Target, a Streptomyces peptidoglycan-binding domain-containing protein (possibly just one domain of it): MARSESVYDLVAMNLGLDTYEAGNVQQWLMRYWRYAGPLNGVLGPDSWMAFQGCLKARWSYTGAINGEVRSDTVSALQRMLAARRGYTGPIDGVPGTATQAAFKRFASGDGPTAADC

Starting binder, a 120-residue nanobody: QVQLVETGGGLVQAGGSLRLSCAASGNISSMKVMGWFRQAPGKQRELVAAILNDGSTNYADSVKGRFTISRDNTKGSVYLQMNSLKPEDTAVYYCAASTTYVFGPETSYWGRGTQVTVSS

Computed backbone of the complex, before any changes:
């Protein structure tokens, strides 16, 4: 069941992804991680909840699946990006320029795959 | 417990420039990201630019190369330099801050907005 429109009105941040790249991530979340929200290129709370499910399954995320992107979500994302997309920065829970560049590599080109989570 | 107040909006001719300022009060030390959103009549509010606590930045595709976000680390104030303005940049601009790295519904604070109108 889709979430109410009010949840999407409090727009999240894409951590450096453009609209096309974020849309690729949403399509991948829809295909593999039960994302049921809009494919609008804006990673809102439902997008991040689905992504947290992926990070919990394989990348040692231990926090709540709540769509809040704190240091623990970012650390798990950094572990994935280090393993899968050439991130060489620290696993420090801060999504700085290097993390964002790796996240763009994850989201662009052929996009995310089933093997990423 | 955090208040954000935008200033610097107004009427400007296409091709012109404006600088928006966001004064923050209260305990802002826990903010992970601050930024600017805009909402045109009949449109959804959209992220324009964000700056993380480490200084890294994000921009909407439609403003890249024209807008620059910056932050005064000592005050926690945030600025948006808007150059080469177009009529489609007309909107109410909102300052925002969040205690996480995304602007979620339970972690974010918002200003009341400042009108920017770009005439052709």
């Amino acid at each position: 069941m889709a979430r109410s429109e009010s949840v999407y009105d409090l727009v999240a941040m894409n951590l450096g992804l453009d609209t096309y790249e974020a849309g690729n991530v949403q399509q991948w979340l829809m295909r593999y991680w039960r994302y049921a929200g809009p494919l609008n290129g804006v990673l809102g709370p439902d997008s991040w909840m689905a992504f947290q499910g992926c990070l919990k399954a394989r990348w040692s995320y231990t926090g709540a699946i709540n769509g809040e992107v704190r240091s623990d979500t970012v650390s798990a994302l950094q572990r994935m990006l280090a393993a899968r997309r050439g991130y060489t920065g620290p696993i420090d829970g801060v999504p700085g320029t290097a993390t964002q560049a790796a996240f763009k590599r994850f989201a662009s080109g052929d996009g995310p795959t089933a093997a990423d989570c | 417990q955090v208040q954000l107040v935008e200033t610097g909006g107004g009427l400007v001719q296409a091709g012109g420039s404006l600088r928006l300022s966001c004064a923050a009060s209260g305990n802002i030390s826990s903010m992970k990201v601050m930024g600017w959103f805009r909402q045109a009549p009949g449109k959804q509010r959209e992220l324009v630019a964000a700056i993380l606590n480490d200084g890294s930045t994000n921009y909407a595709d439609s403003v890249k190369g024209r807008f620059t976000i910056s932050r005064d680390n000592t005050k926690g104030s945030v600025y948006l330099q808007m150059n080469s303005l177009k009529p489609e940049d007309t909107a109410v601009y909102y300052c925002a801050a969040s205690t996480t790295y995304v602007f979620g519904p339970e972690t974010s604070y918002w200003g009341r907005g400042t009108q920017v109108t770009v005439s052709s």

The site is built mostly from target loops, around M13, G67 to R70, and G93 to G96, with helices at the edges. In the starting design, the binder's CDR3 lies along target E68 to R70, where Y101 makes a backbone-to-backbone hydrogen bond with target V69 and rests against target V74 and P95. CDR2 covers target V94 to G96 and hydrogen bonds to target Q100, while binder L47, A50, V102 and F103 gather around target M13.

Every structure and outcome here is computed, and nothing has been measured. Positions run sequentially along each chain, without an antibody numbering scheme. Each design changes the running best, initially the starting binder.

The first design is F103I, in CDR3. Put simply, it is predicted to make the binder stick less tightly. The phenylalanine lies against target M13, whereas the isoleucine touches target V11 instead. Binder V102 also loses target M13, and binder P105 loses target P45. A flat ring may suit the flexible methionine, and support the surrounding loop, better than a short branched side chain. The change is dropped.

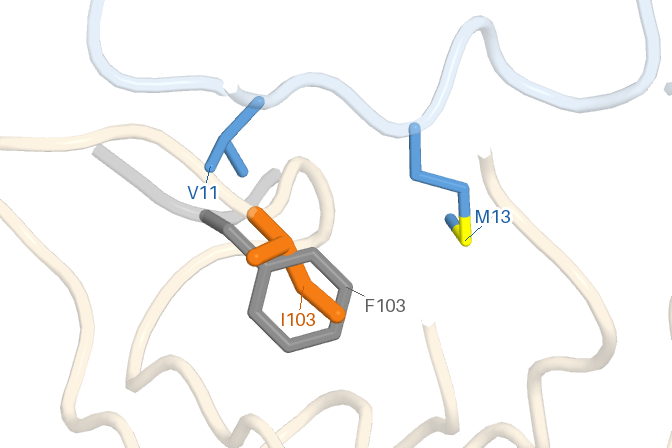
F103I beside target V11 and M13, with the old side chain in gray, the new one in orange and target residues in blue. Throughout, dashed lines are the polar contacts of just the one model drawn; the description keeps to bonds found in a majority of the models.

Next is T107S, also in CDR3. Its predicted binding outlook is neutral. Packing against target E68 becomes a hydrogen bond, and the backbone of binder E106 bonds to the same glutamate. Elsewhere, binder D54 leaves target V94, and binder D61 moves away from the like-charged target D18. The gains and losses may simply cancel, and T107 stays.

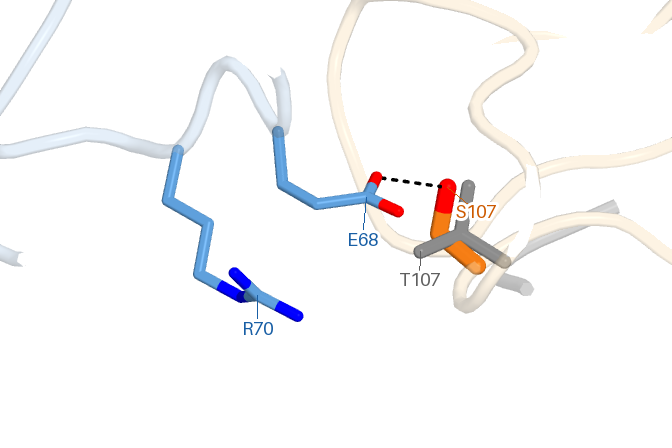
T107S with target E68 and R70.

Y101F removes the tyrosine hydroxyl. As a variant of the running best, it is modelled as about equally effective. The backbone bond to target V69 survives, and the ring keeps target V74 and P95 while adding packing on target V69, R70 and V94. Binder V102 loses target W48. The hydroxyl seems dispensable in this largely nonpolar spot, but removing it brings no clear benefit, so Y101 stays.

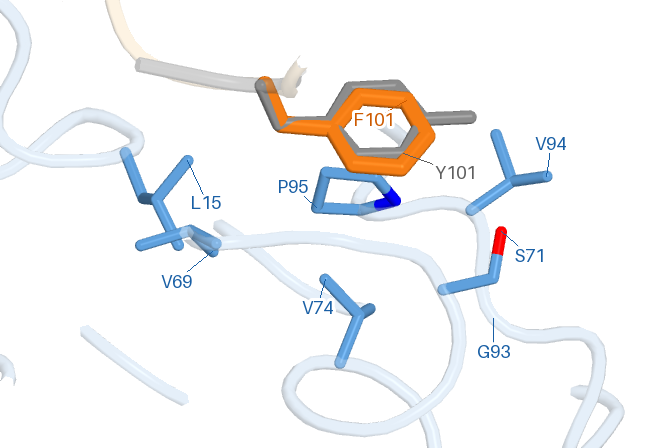
Y101F among target L15, V69, V74, V94 and P95.

T57S/F103Y pairs a CDR2 change with a CDR3 change. Together they render the binder less sticky in the prediction. T57 only grazes target Q100, and serine makes no lasting contact. At 103, tyrosine sits against target A12 in place of M13, and binder P105 again loses target P45. The resemblance to F103I points toward position 103, although the two changes cannot be separated. Neither is kept.

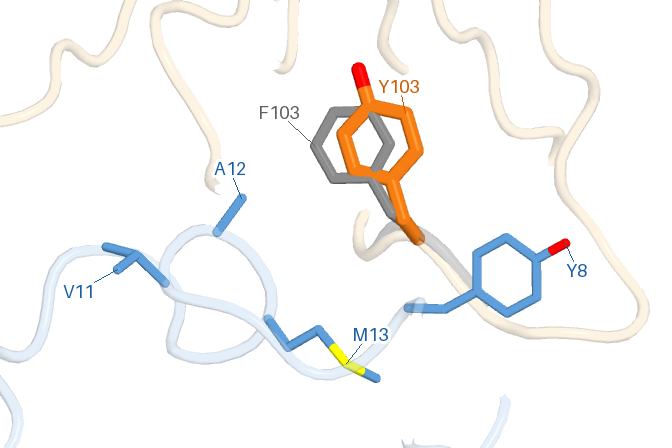
F103Y with target Y8, V11, A12 and M13.

The next design is Y101D. Per the model, binding moves sharply downward. No reliable pose emerges, so the aspartate's contacts are unknown. It replaces a ring lying on target V74 and P95 with a short, charged group, which would probably leave a gap and be costly to pull out of water. Tyrosine is retained.

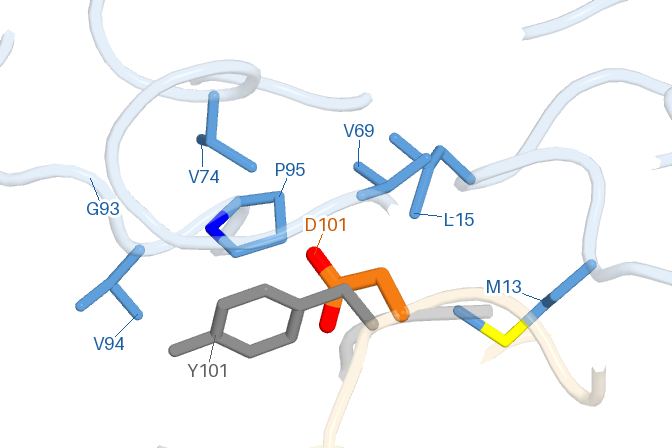
Y101D near target V69, V74 and P95, with the variant overlaid on the running best's pose.

L52I/T57K changes two CDR2 residues. Put simply, the pair is expected to make the binder stick more tightly. L52 touches target P95, while isoleucine reaches both P95 and M13, bridging two nonpolar parts of the site. Lysine at 57 only brushes target Q100, as threonine does, and binder S56 gains a hydrogen bond to the backbone of target T97. The contacts make isoleucine the likelier contributor, but neither change is tested alone. This becomes the running best.

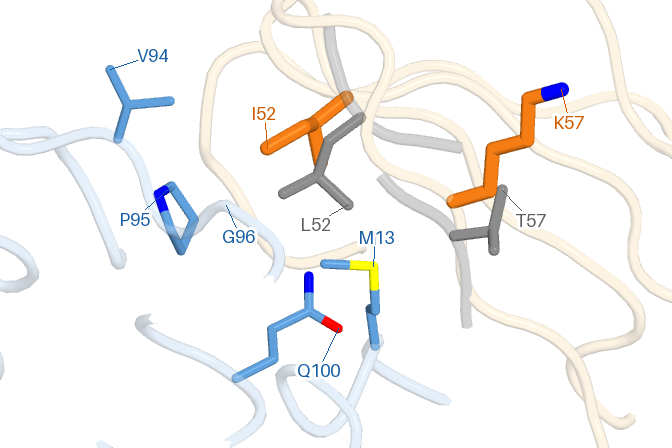
L52I/T57K with target M13, P95, G96 and Q100.

F103I is now tried on this background. The predicted binding outlook is negative. Position 103 again gives up target M13, this time for target A12, and no other contact is lost. Both replacements tried here shift off the methionine, which suggests that phenylalanine fits it particularly well. F103 remains.

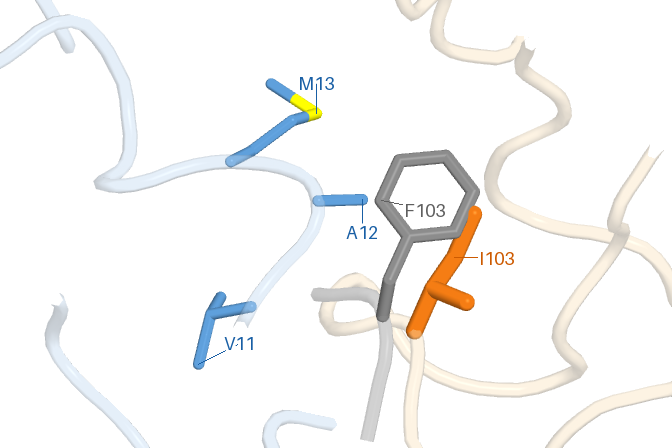
F103I with target V11, A12 and M13.

V102N puts an amide in CDR3. As a variant of the running best, it is a stronger binder by prediction. Valine at this stage packs against target A12 and V69. Asparagine keeps the V69 packing and hydrogen bonds to the backbone of target G67 and V69. Loops often leave backbone groups unpaired, and an amide can satisfy them where valine cannot, which plausibly explains the gain. Binder Q44 also picks up target L10, while binder T107 leaves target E68. V102N is carried forward.

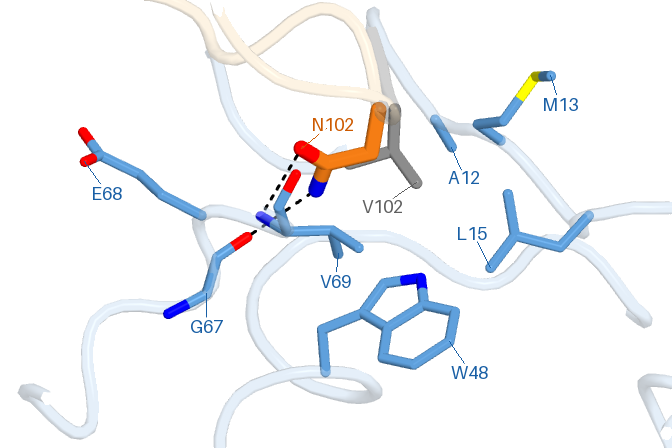
V102N with target A12, M13, G67, E68 and V69.

S56K/N102A alters both CDR2 and CDR3. In the model, it renders the binder far less sticky, and the binder adopts a different pose. S56 sits on target G96 and hydrogen bonds to target T97, but lysine finds no stable partner. Alanine cannot make the asparagine's side-chain bonds and ends up skimming another patch, including target R34, Y35 and D46. Two polar anchors disappear at once, so the loss cannot be assigned to either. Both changes are discarded.

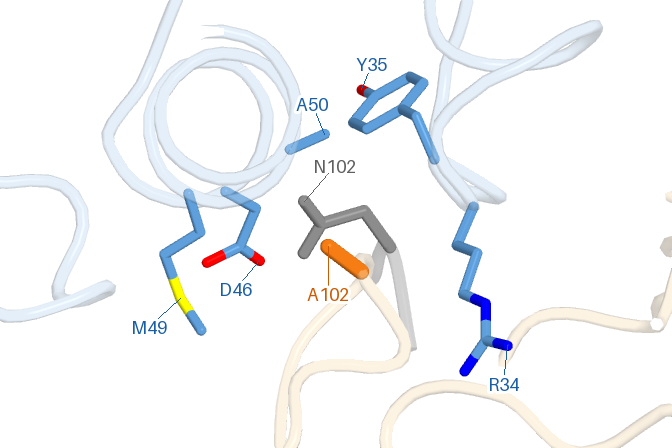
N102A near target R34, Y35, D46, M49 and A50, with the running best overlaid on the variant's pose.

S56T adds a methyl group in CDR2. Per the model, binding moves upward. Threonine keeps the packing on target G96 and the hydrogen bond to the T97 backbone, but loses serine's bond to the T97 side chain. The contacts alone do not explain the improvement, though the branched side chain may hold its hydroxyl more steadily. This is the new running best.

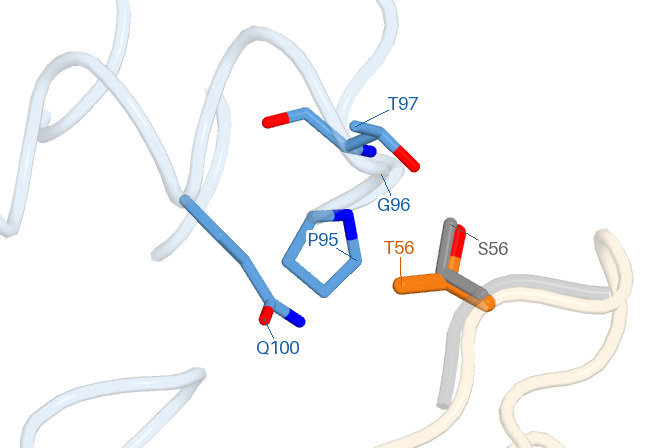
S56T with target P95, G96, T97 and Q100.

T56L follows at the same position. Put simply, it is predicted to loosen the binder's hold. Leucine packs against target G96 and Q100 but has no hydroxyl for the T97 backbone, and binder I52 loses target P95. The extra nonpolar bulk apparently does not repay the missing bond, and it may push CDR2 out of place. T56 is kept.

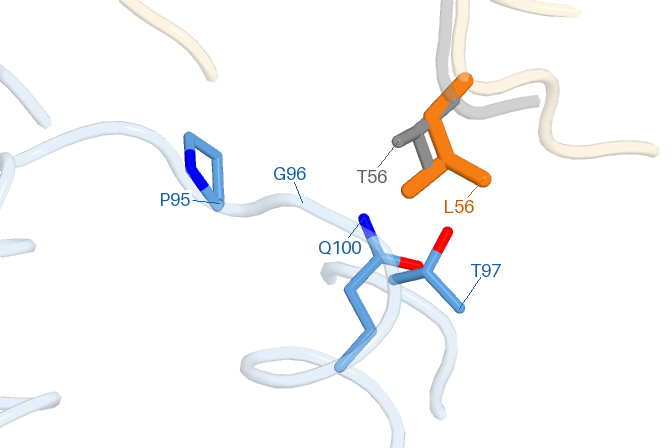
T56L with target P95, G96, T97 and Q100.

The next design is Y101M. Its computed binding outlook is strongly negative. In the running best, tyrosine packs against target V69, R70, V74 and P95 and pairs its backbone with V69. With methionine the pose changes: the residue bonds backbone to backbone with target A36 and G37 and touches target G37 and D46. A flexible nonpolar chain seems unable to hold the original site as a ring does. The change is dropped.

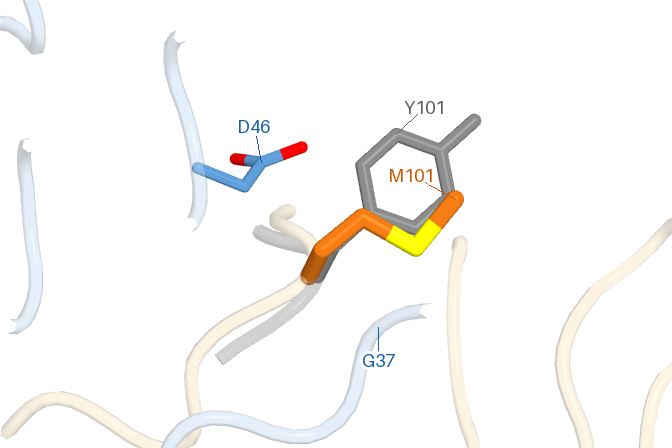
Y101M with target G37 and D46, with the running best overlaid on the variant's pose.

V33D places a charge in CDR1. As a variant of the running best, it is predicted to be a much weaker binder, and the model cannot place it with confidence. Valine has only a glancing contact with target M13, so lost packing hardly accounts for this. Aspartate may be poorly tolerated beside the nonpolar cluster around that methionine, or it may disturb the binder's own loops. V33 stays.

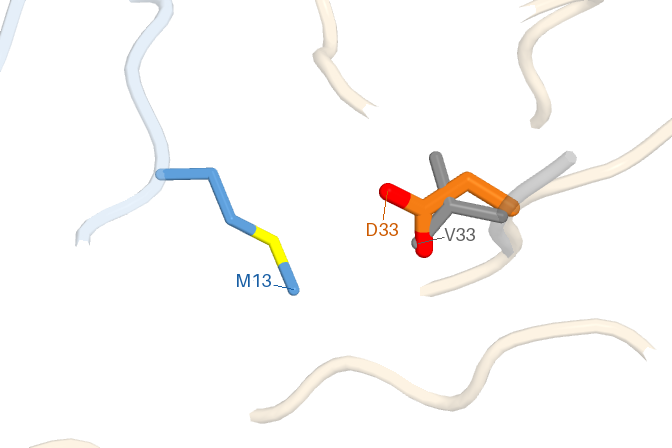
V33D near target M13, with the variant overlaid on the running best's pose.

Y101L tries a branched hydrocarbon in place of the ring. It renders the binder far less sticky in the computation. As with methionine, the pose shifts, and the contacts with target V69, R70, V74 and P95 give way to backbone bonds with target A36, G37 and D46 and packing on G37 and D46. Among the replacements at 101, only phenylalanine holds up, so aromatic shape appears to matter beyond hydrophobicity. Y101 is retained.

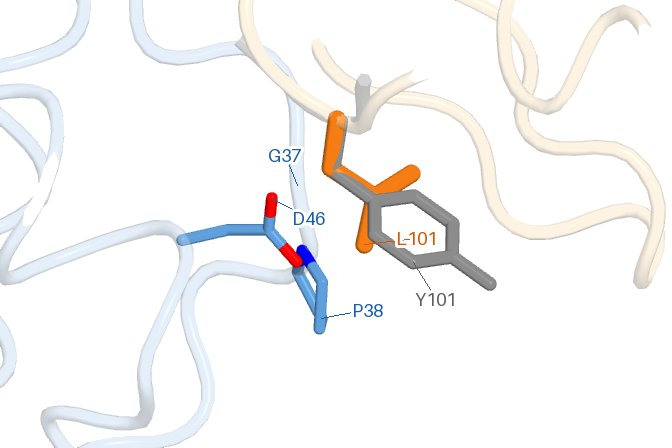
Y101L with target G37, P38 and D46, with the running best overlaid on the variant's pose.

N102T exchanges the amide for a hydroxyl. Per the model, binding moves downward. Threonine still packs on target V69 and bonds to its backbone, but the bond to target G67 is gone. Binder T100 loses target E68, binder Y101 loses target R70, and binder N58 trades packing on target M13 for a bond to the target G16 backbone. Threonine is probably too short to span the loop as asparagine does. N102 stays.

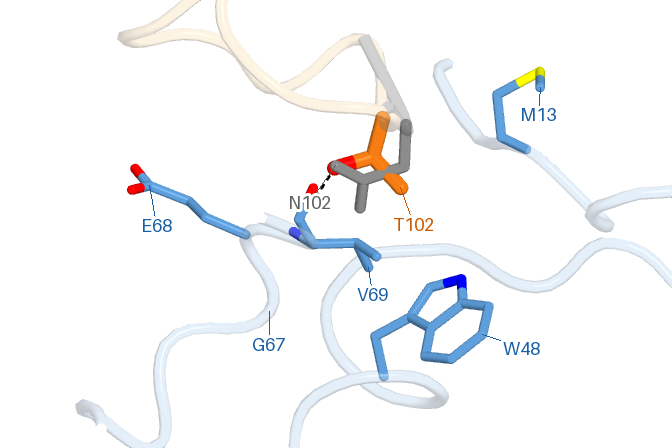
N102T with target M13, W48, G67, E68 and V69.

T100S/N102D makes two CDR3 changes. Put simply, the binder is predicted to stick far less tightly, with no dependable pose. Serine removes a methyl from a residue that packs on target E68 and R70. Aspartate has asparagine's shape but cannot donate side-chain hydrogen bonds, and it brings negative charge near target E68. That is a plausible cause, though neither change is isolated. The running best stands.

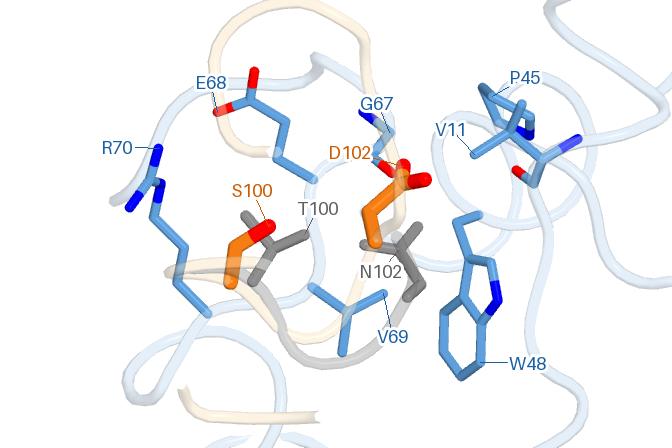
T100S/N102D near target G67, E68, V69 and R70, with the variant overlaid on the running best's pose.

The best design overall carries L52I/S56T/T57K/V102N. Its interface is modelled with confidence, and it is predicted to bind far better than the starting nanobody.

Final sequence: QVQLVETGGGLVQAGGSLRLSCAASGNISSMKVMGWFRQAPGKQRELVAAIINDGTKNYADSVKGRFTISRDNTKGSVYLQMNSLKPEDTAVYYCAASTTYNFGPETSYWGRGTQVTVSS

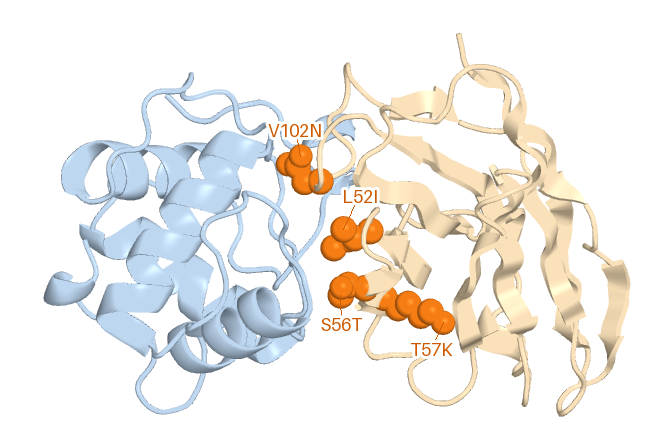
The final complex, with the target in pale blue, the binder in pale orange and side chains that differ from the start as orange spheres.

For this target, the predictions favor a binder that combines close nonpolar packing with hydrogen bonds to exposed backbone. In CDR3, position 101 needs an aromatic ring, tyrosine or phenylalanine, against target V69, V74 and P95. Position 102 does best with asparagine, which reaches the backbone of both target G67 and V69. Phenylalanine is preferred at 103, although it is not among the final design's steady contacts. In CDR2, position 56 favors a small hydroxyl side chain facing target G96 and T97, threonine over serine. Isoleucine at 52 spans target M13 and P95, though its benefit is seen only alongside K57. Binder N58 and D61 add hydrogen bonds to target Q100 and T19, but neither is varied.

The predictions argue against aspartate at binder 33 or 101, nonaromatic side chains at 101, leucine at 56, isoleucine at 103 and threonine in place of N102. Lysine at 56 and alanine or aspartate at 102 also look unfavorable, on the weaker evidence of paired changes.